The surface this antibody Fv covered on small ribosomal subunit protein uS17 was a stretch of strands with adjoining loops. It was strongly charged, with a run of basic side chains in one part and clusters of acidic ones in others.

Target sequence: MAIGLNVQEPEGTCSDDTCPFHGTLSVRGQVIEGAVASTAMEKTVVVEREYDVFVPKYDRYMKRRSRVPAHAPECFDIEEGDAVRIAETRPLSKTKSHVVVEIIDGGEA

Starting design: VH: EVQLVESGGGLVQPGGSLRLSCAASGFTLDDIDMHWVRQAPGKGLEWVASIDTFDDSTYYADSVKGRFTISADTSKNTAYLQMNSLRAEDTAVYYCARAEWLGYRYYLAYWGQGTLVTVSS VL: DIQMTQSPSSLSASVGDRVTITCRASQSIRNYLAWYQQKPGKAPKLLIYSASSLQSGVPSRFSGSRSGTDFTLTISSLQPEDFATYYCQQAYSKLPTFGQGTKVEIK

In silico complex, binder last:
Amino acid sequence: MAIGLNVQEPEGTCSDDTCPFHGTLSVRGQVIEGAVASTAMEKTVVVEREYDVFVPKYDRYMKRRSRVPAHAPECFDIEEGDAVRIAETRPLSKTKSHVVVEIIDGGEA
Amino acid sequence: EVQLVESGGGLVQPGGSLRLSCAASGFTLDDIDMHWVRQAPGKGLEWVASIDTFDDSTYYADSVKGRFTISADTSKNTAYLQMNSLRAEDTAVYYCARAEWLGYRYYLAYWGQGTLVTVSS
Amino acid sequence: DIQMTQSPSSLSASVGDRVTITCRASQSIRNYLAWYQQKPGKAPKLLIYSASSLQSGVPSRFSGSRSGTDFTLTISSLQPEDFATYYCQQAYSKLPTFGQGTKVEIK
């Protein structure tokens, strides 16, 4: 549990100061799982997920979807369609406060 | 209980138009991925169009692009397929389907019973 | 577009037989593949998602596997109600594509 989380550490190394494994970035909060919807931005992936939220007005759970931008440390080789875990961090930009901490289901061997 | 009911199929001449409806019950059309899939008589399944109501993105098969328009009206909990410039090869049973998030992707977990569209002189 | 090639196009088998249907993708689609069962006059039914995961309510005699871009649906012991046409479908891209189908006939 190198970063205080039960995740598989990346195989490589990197010089990314914002890498939770090889730099100084601290991670906190809940880990979120999702699929990488976009890798178009440099060092950033967009992670898509679906979750349930209780809606008091209707007294029931309803499905919600979100897209969360996350920092992609250079030691991860992330492709569109990969399943990943992201963890909350300090704000890295106006819209980015998460970092990839694990690839669950990457490209095929 | 999730249910999808298609309607609006029928006989139409080539070059004509038809609007198919897919009435949903047991869920709302907010933030969902809805599809139309067709099957010509005696043939396999062919995906036609989809709408993702999360961001209103639409996607079309090349065979229908520019002629068909998918839409959704959340106030009526109904998805639509507007079919223009119909051709004989558009003759098929048209299914609507709702995707479900499973294993980090959307899969077509719920299907209607289909509505027949016949394009013939 | 991603092409899905199914084989065989049809087969005949006896109740109790092990039946195998294959589907090949023209490029990598990860494990984002679904299998559907369709009986005459009915809508398709989702059997398998993510190549090998059973949809709720599907009997355990159905299983799926993946080797690279080759995918397999197996019915371990064919039952009379399994007479149907089976389709694979890639769920990798925003433009889904289906295989041409495999008709399973009971002898």

Numbering is sequential along each chain rather than following an antibody scheme. Binder residues are labelled heavy or light, and all others belong to the target. At the start, heavy CDR-H2 faced Arg65 and Arg67, CDR-H3 reached across the strands around Glu33 and Glu50, and light CDR-L1 met the region from Glu79 to Asp82.

All structures and outcomes here came from computational prediction and assessment of the interface, not from measurement. Each variant was built on the incumbent, the best design up to that point, and compared with it.

## Variant 1: light 28

Think of light S28Y as a predicted downgrade to binding. Neither serine nor tyrosine at this CDR-L1 position held a steady contact with the target, so the contacts did not explain the loss. The starting design remained the incumbent.

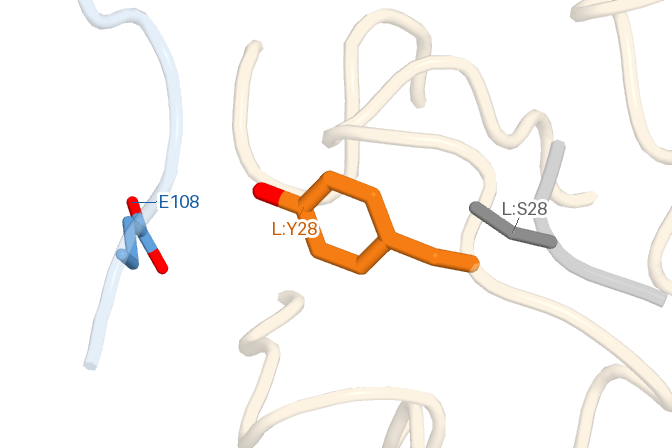
Light S28Y near Glu108, with the old side chain in gray, the new one in orange and the target's residues in blue. Only one of the repeated predictions is pictured each time, with dashes for its possible hydrogen bonds; the description keeps to bonds found in a majority of the models.

## Variant 2: heavy 52

On this prediction, heavy D52Y would make binding much weaker. In CDR-H2, heavy Asp52 had formed salt bridges with Arg65 and Arg67, though it also sat near the like charge of Glu48. With tyrosine, the complex could not be modelled reliably. A bulky neutral ring was probably a poor substitute for a small carboxylate beside arginines, and the aspartate stayed.

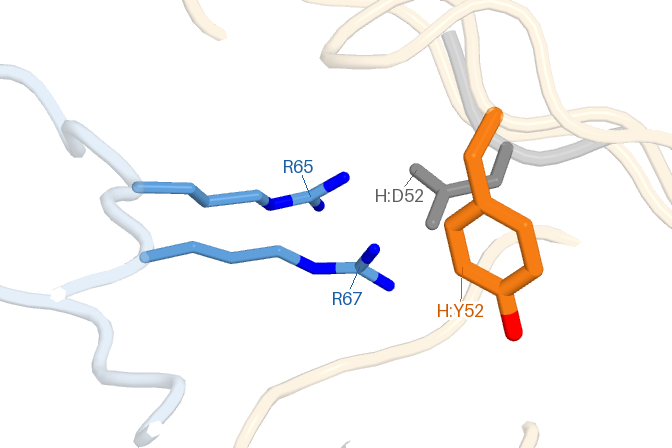
Heavy D52Y with the target's Arg65 and Arg67.

## Variant 3: heavy 106

The interaction made by the heavy Y106N variant was predicted to lose a great deal of strength against the incumbent. Heavy Tyr106, in CDR-H3, had hydrogen-bonded to Glu50 and Arg65 while resting against the latter. The variant gave no dependable binding arrangement and was dropped. Asparagine can also form hydrogen bonds, but it is shorter and has no ring, so it may have lacked the necessary reach or surface.

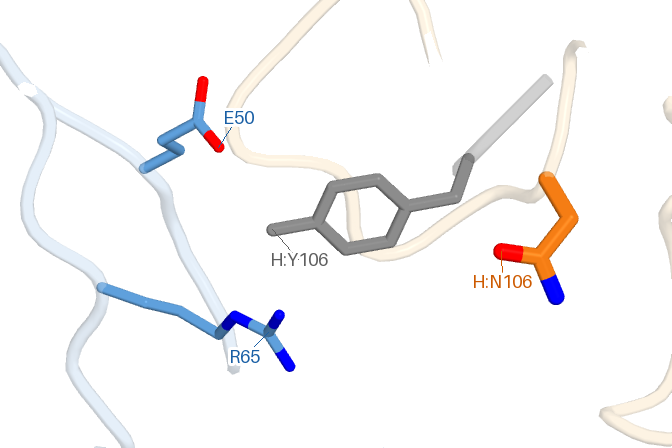
Heavy Y106N laid onto the earlier design's pose, with Glu50 and Arg65.

## Variant 4: heavy 58, light 32 and 96

The combination heavy T58I + light Y32F + light P96Y weakened predicted affinity for the target. Of the original residues, only light Tyr32 had a steady contact, lying against Gly81 and hydrogen-bonding to its backbone. The variant's placement on the target was uncertain, and the loss could not be assigned to any one substitution. The incumbent stood.

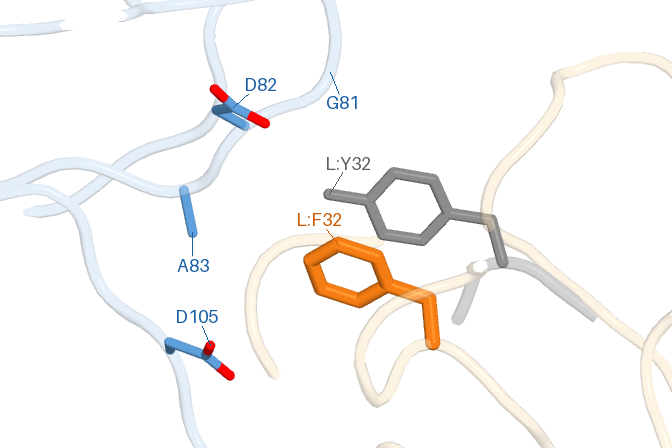
Light Y32F with Gly81, Asp82, Ala83 and Asp105.

## Variant 5: heavy 58

For heavy T58I alone, the computed binding verdict was an improvement. This CDR-H2 position had no steady target contact as threonine or isoleucine. Elsewhere, the close approach of heavy Asp52 to Glu48 disappeared, so the benefit may have been indirect relief of repulsion between like charges. This variant became the incumbent.

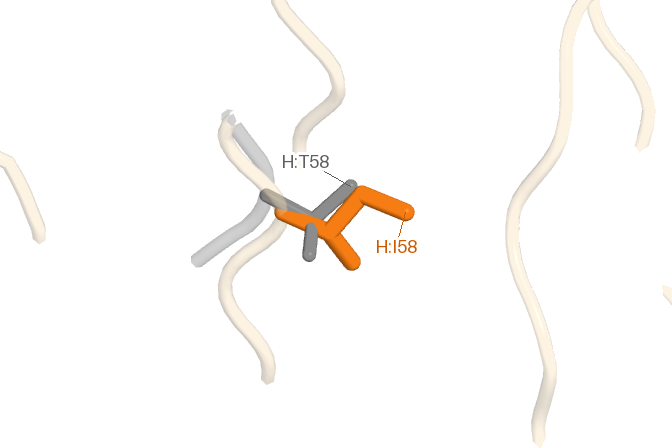
Heavy T58I, with no target residue close enough to be drawn.

## Variant 6: heavy 56 and 109, light 32

Heavy D56G + heavy A109G + light Y32A seemed, in the model, to enhance affinity. Neither heavy position engaged the target directly, and light Ala32 gave up the tyrosine's hold on Gly81. The binder shifted, and heavy Asp31 gained a backbone hydrogen bond with Arg65. Heavy Trp101 traded Glu48 for Gly34, while heavy Tyr104 left Gly34, lost its hydrogen bond to Glu33 and met Ile104.

The new glycines might have let their loops settle differently, but no substitution could be credited individually. All three were carried forward.

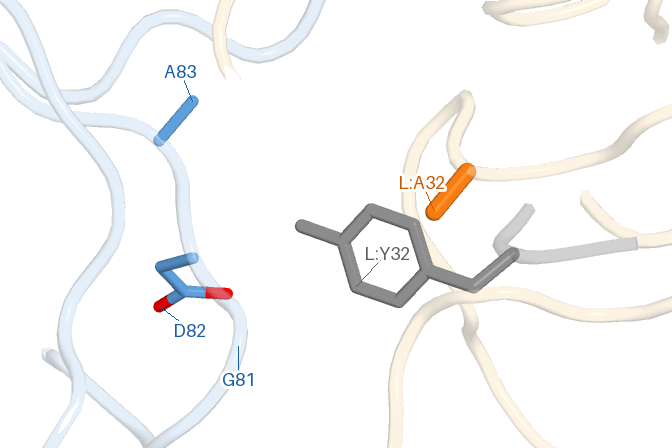
Light Y32A with Gly81, Asp82 and Ala83.

## Variant 7: heavy 54 and 105, light 92

Heavy F54Y + heavy R105Q + light Y92L amounted to a large predicted downgrade. Heavy Tyr54 still lay against Arg65 and Arg67, and heavy Gln105 kept the arginine's hydrogen bond to the Gly81 backbone. In CDR-L3, however, light Tyr92 had hydrogen-bonded to Glu79 and Asp82 and leaned on Gly81 and Asp82, whereas leucine retained only Gly81.

Losing a hydroxyl and a positive charge near an acidic patch could each have hurt. New contacts from heavy Trp101 to Ala35 and heavy Tyr104 to Glu33 did not rescue the variant, which was discarded.

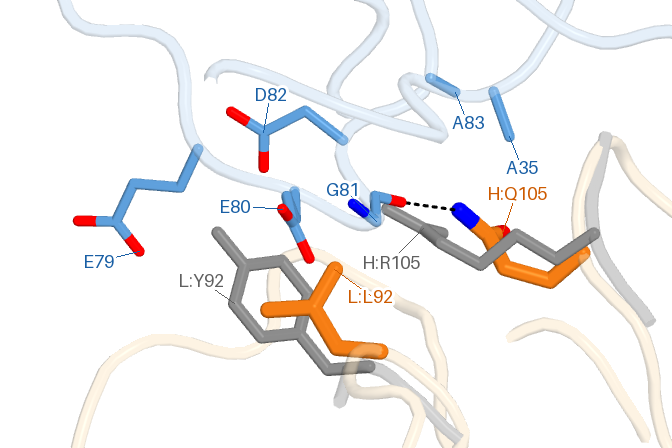
Light Y92L and heavy R105Q with Ala35 and the stretch from Glu79 to Ala83.

## Variant 8: light 28

On this prediction, light S28Y would make the current incumbent's binding weaker. Unlike the serine, light Tyr28 reached the target, hydrogen-bonding to Asp105. Light Asn31 also met Gly106, and heavy Tyr104 regained its hydrogen bond to Glu33. These added contacts left the loss unexplained, a reminder that more contacts need not mean a better interface. Serine was retained.

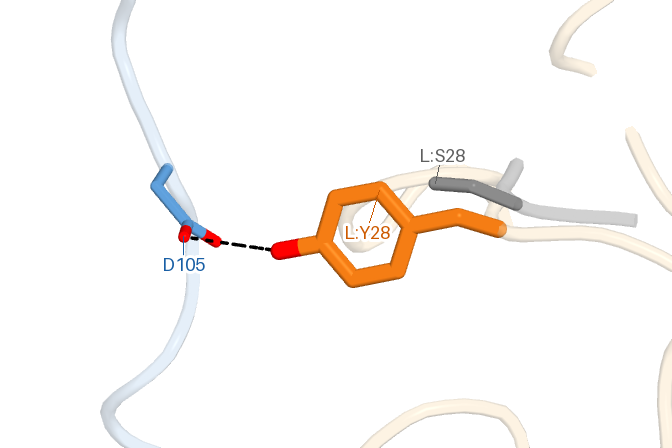
Light S28Y with the target's Asp105.

## Variant 9: heavy 54, 101 and 104

The interaction made by heavy F54Y + W101R + Y104H was predicted to fall far below the incumbent's in strength. Heavy Phe54 had covered Arg65 and Arg67, heavy Trp101 had covered Gly34, Arg49 and Glu50, and heavy Tyr104 had covered Glu33, Ala83 and Ile104. No trustworthy pose emerged for the variant. Replacing broad CDR-H3 rings with more polar side chains plausibly removed needed packing, though the effects were not separated. None was kept.

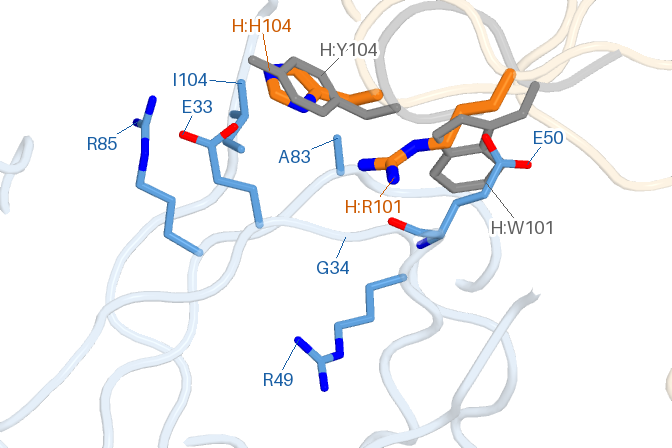
Heavy Y104H and W101R with Glu33, Gly34, Arg49, Glu50, Ala83, Arg85 and Ile104.

## Variant 10: light 32

Light A32F improved predicted affinity for the target. Where alanine had made no steady contact, phenylalanine settled onto Gly81. Glycine has no side chain and leaves its backbone exposed, which likely suited a flat ring.

The pose moved again. Heavy Thr28 met Met62, and heavy Asp31 now lay against Arg65, exchanging its earlier backbone hydrogen bond for one to that residue's main chain. Heavy Trp101 and Tyr104 let go of Gly34 and Ile104, respectively. This became the incumbent. With heavy Ile58 and light Phe32 now both accepted, light P96Y looked the likeliest culprit in variant 4, although it was never tested alone.

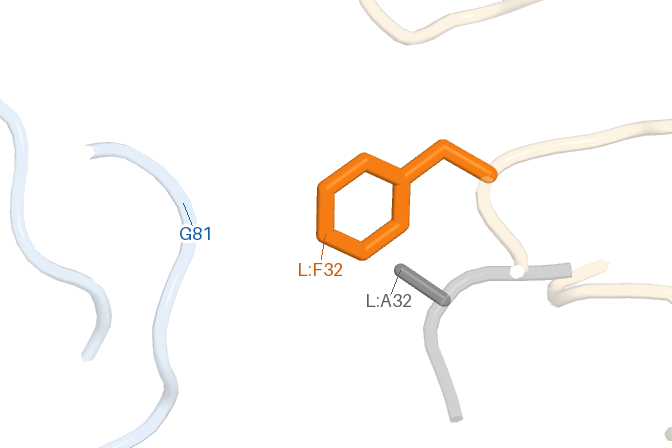
Light A32F with the target's Gly81.

## Variant 11: heavy 103 and 104, light 28

The computed verdict on heavy G103N + heavy Y104F + light S28Y was improved binding. Heavy 103 made no steady contact before or after. Heavy Phe104 lost the hydrogen bond that tyrosine had made to Glu33 in the incumbent, but its ring stayed against Glu33, Gly34 and Ala83. Light Tyr28 now rested on Glu108, while heavy Asp31 added a contact with Arg64 and light Arg30 one with Gly81.

All three substitutions entered the incumbent. Since light S28Y had twice fared worse alone, it either depended on its new surroundings or was carried by its companions.

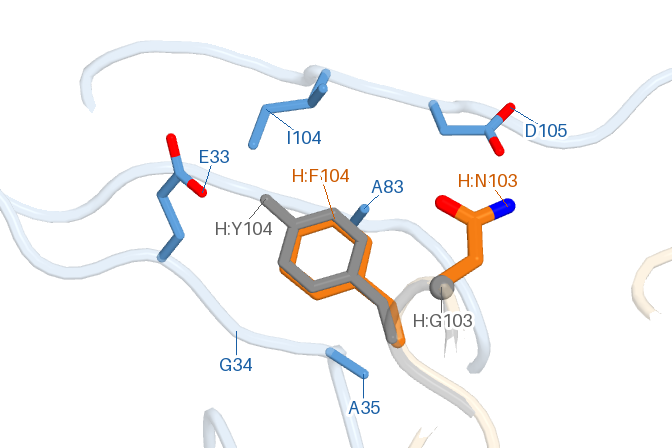
Heavy Y104F and G103N with Glu33, Gly34, Ala35, Ala83, Ile104 and Asp105.

## Variant 12: heavy 31

Heavy D31Q seemed to leave modelled affinity about intact. In CDR-H1, glutamine preserved the aspartate's contact with Arg64 and its hydrogen bond to the Arg65 backbone, losing only the packing against Arg65. A neutral amide can serve a backbone partner too, which suggested that negative charge was dispensable here. The incumbent kept aspartate.

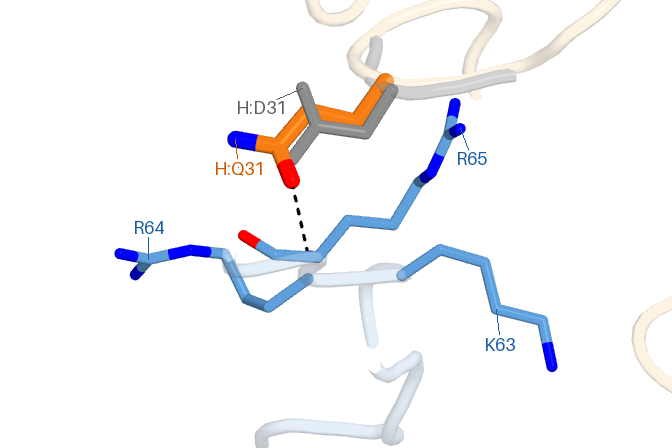
Heavy D31Q with Lys63, Arg64 and Arg65.

## Variant 13: heavy 106

Think of heavy Y106F as roughly neutral for predicted binding. Phenylalanine lost the tyrosine's hydrogen bonds to Glu50 and Arg65, and its packing with Glu50, but remained against Arg65. Set beside the asparagine result, this implied that the ring mattered more than the hydroxyl, perhaps because an aromatic face pairs well with arginine. With no clear gain, tyrosine stayed.

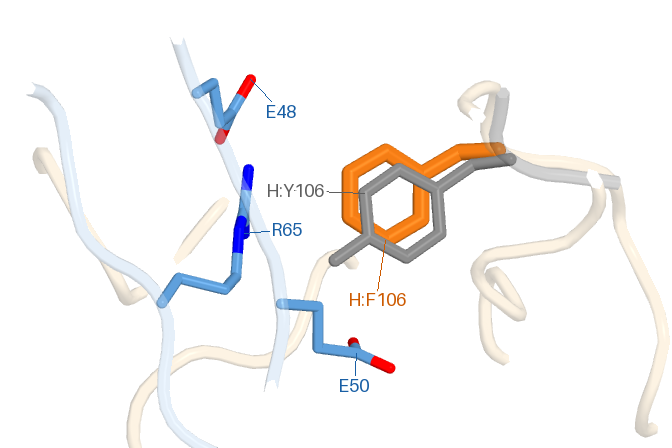
Heavy Y106F with Glu48, Glu50 and Arg65.

## Variant 14: light 30

On this prediction, light R30S would make binding weaker. Light Arg30 had formed salt bridges with Glu79 and Asp82, hydrogen-bonded to the Glu80 backbone and lain against Gly81. Serine did none of this, and heavy Asp31 also traded its packing on Arg65 for a backbone hydrogen bond. The acidic patch apparently favored a long, positive side chain, and arginine was kept.

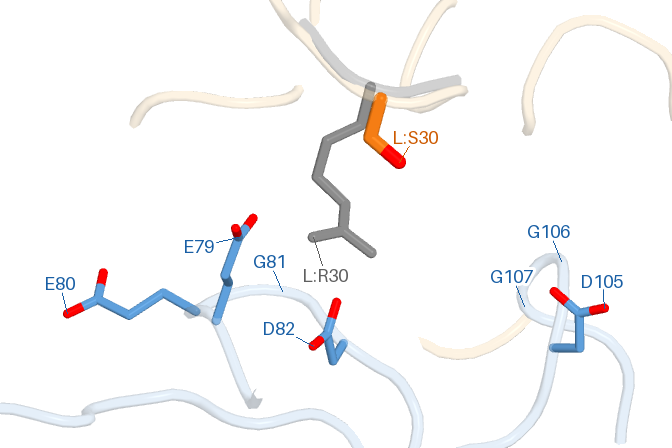
Light R30S with Glu79 through Asp82 and Asp105 through Gly107.

## Variant 15: heavy 101

The heavy W101F variant's interaction was computed to lose much of its strength against the incumbent. Tryptophan had spanned Arg49 and Glu50, whereas phenylalanine sat against Ala35 and Glu50. Heavy Tyr106 left Glu50 to hydrogen-bond with Glu48, and heavy Asp31 lost Arg64. The larger indole probably both covered the strand and helped position its neighbors, so being aromatic was not enough. The variant was set aside.

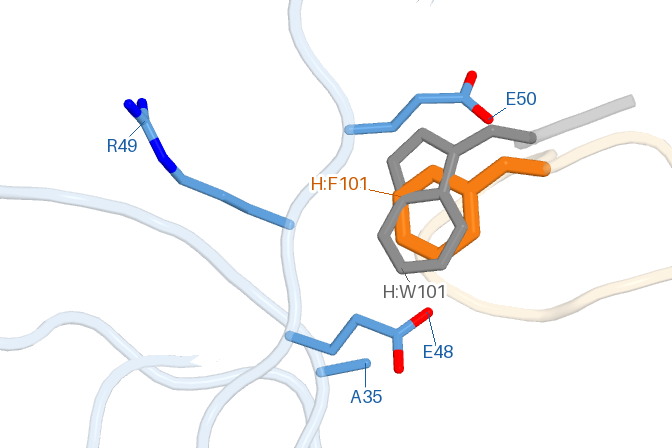
Heavy W101F with Ala35, Glu48, Arg49 and Glu50.

## Variant 16: heavy 52 and 101, light 28

Heavy D52Y + heavy W101Y + light Y28S greatly weakened predicted affinity. Heavy Tyr52 lost the salt bridge to Arg65 and light Ser28 lost Glu108, although heavy Tyr101 still covered Arg49 and Glu50. As the binder repositioned, heavy Asp33 paired with Arg65, light Asn31 met Gly107 and heavy Asp31 left Arg64. The result echoed the earlier losses at heavy 52 and 101 without separating their shares, and the incumbent held.

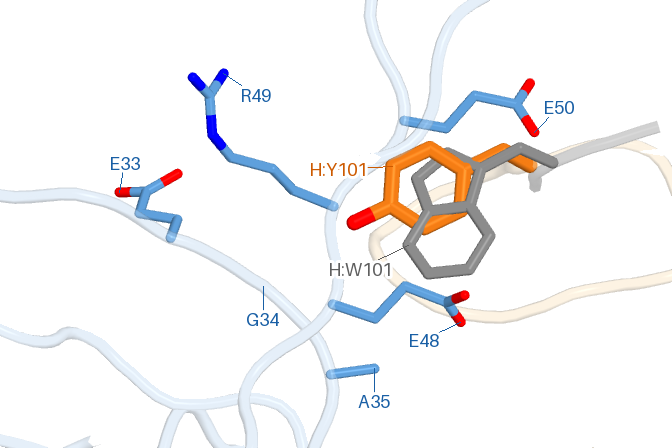
Heavy W101Y with Glu33, Gly34, Ala35, Glu48, Arg49 and Glu50.

## Variant 17: heavy 31, 54 and 98

For heavy D31E + F54N + R98E, the modelled verdict was sharply worsened binding. Heavy Glu31 lost the aspartate's contacts with Arg64 and Arg65. Heavy Asn54 touched only Arg65, where phenylalanine had extended across Ser66 and Arg67 as well. Heavy Arg98 had merely grazed Lys63, and glutamate made no steady contact. Despite a new salt bridge from heavy Asp33 to Arg65, coverage of the basic strand shrank, which plausibly explained the loss without singling out a substitution. The variant was not adopted.

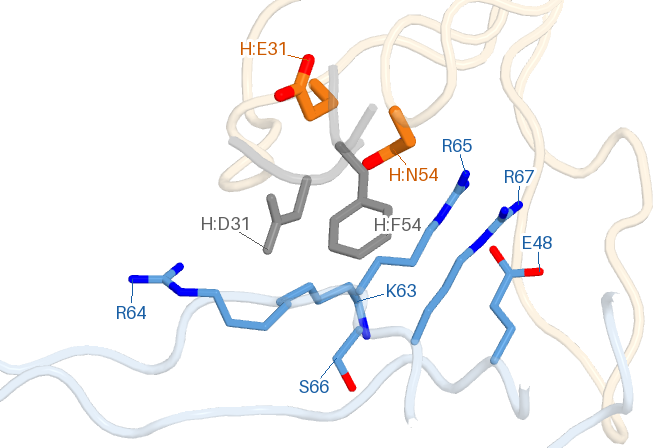
Heavy F54N and D31E with Glu48 and the stretch from Lys63 to Arg67.

## The final design

The best design overall was variant 11, whose confidently modelled interface was predicted to be far better than the start's. It carried heavy D56G + T58I + G103N + Y104F + A109G and light S28Y + Y32F.

Final design: VH: EVQLVESGGGLVQPGGSLRLSCAASGFTLDDIDMHWVRQAPGKGLEWVASIDTFDGSIYYADSVKGRFTISADTSKNTAYLQMNSLRAEDTAVYYCARAEWLNFRYYLGYWGQGTLVTVSS VL: DIQMTQSPSSLSASVGDRVTITCRASQYIRNFLAWYQQKPGKAPKLLIYSASSLQSGVPSRFSGSRSGTDFTLTISSLQPEDFATYYCQQAYSKLPTFGQGTKVEIK

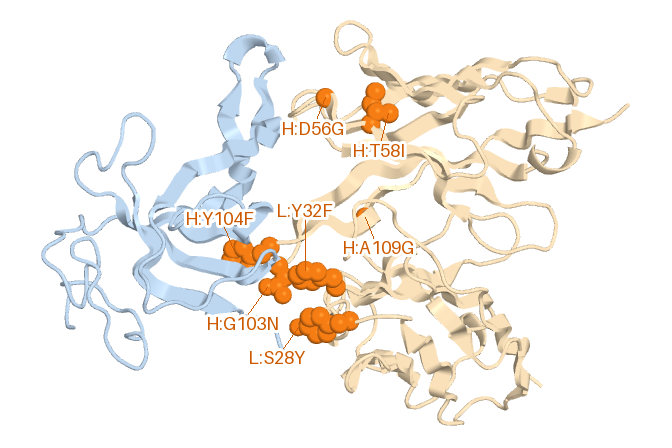
The whole final complex, with the target in pale blue, the binder in pale orange and side chains that differ from the start as orange spheres.

## What this target wanted

The predictions favored complementary charges alongside aromatic rings laid over the strands. On the basic side, heavy Asp52 paired with Arg65 and heavy Asp55 with Arg67, though the latter aspartate was never varied. On the acidic side, light Arg30 engaged Glu79 and Asp82, and the untested light framework residue Arg66 paired with Glu108.

Among the rings, the models preferred tryptophan at heavy 101 over Arg49 and Glu50, tyrosine or phenylalanine at heavy 106 against Arg65, and phenylalanine over alanine at light 32 against Gly81. Heavy Phe54 and Phe104 supplied further packing, but were changed only in combinations. Heavy 31 accepted aspartate or glutamine beside the Arg65 backbone, and isoleucine at heavy 58 helped without a steady target contact.

The predictions argued against a bulky neutral residue at heavy 52, a smaller ring at heavy 101, a short polar residue at heavy 106 and removal of the arginine at light 30. More tentatively, they discouraged losing light Tyr92 and heavy Arg105 together, or adding light Tyr28 by itself. Overall, they favored preserving ring coverage and charge pairing over collecting extra hydrogen bonds.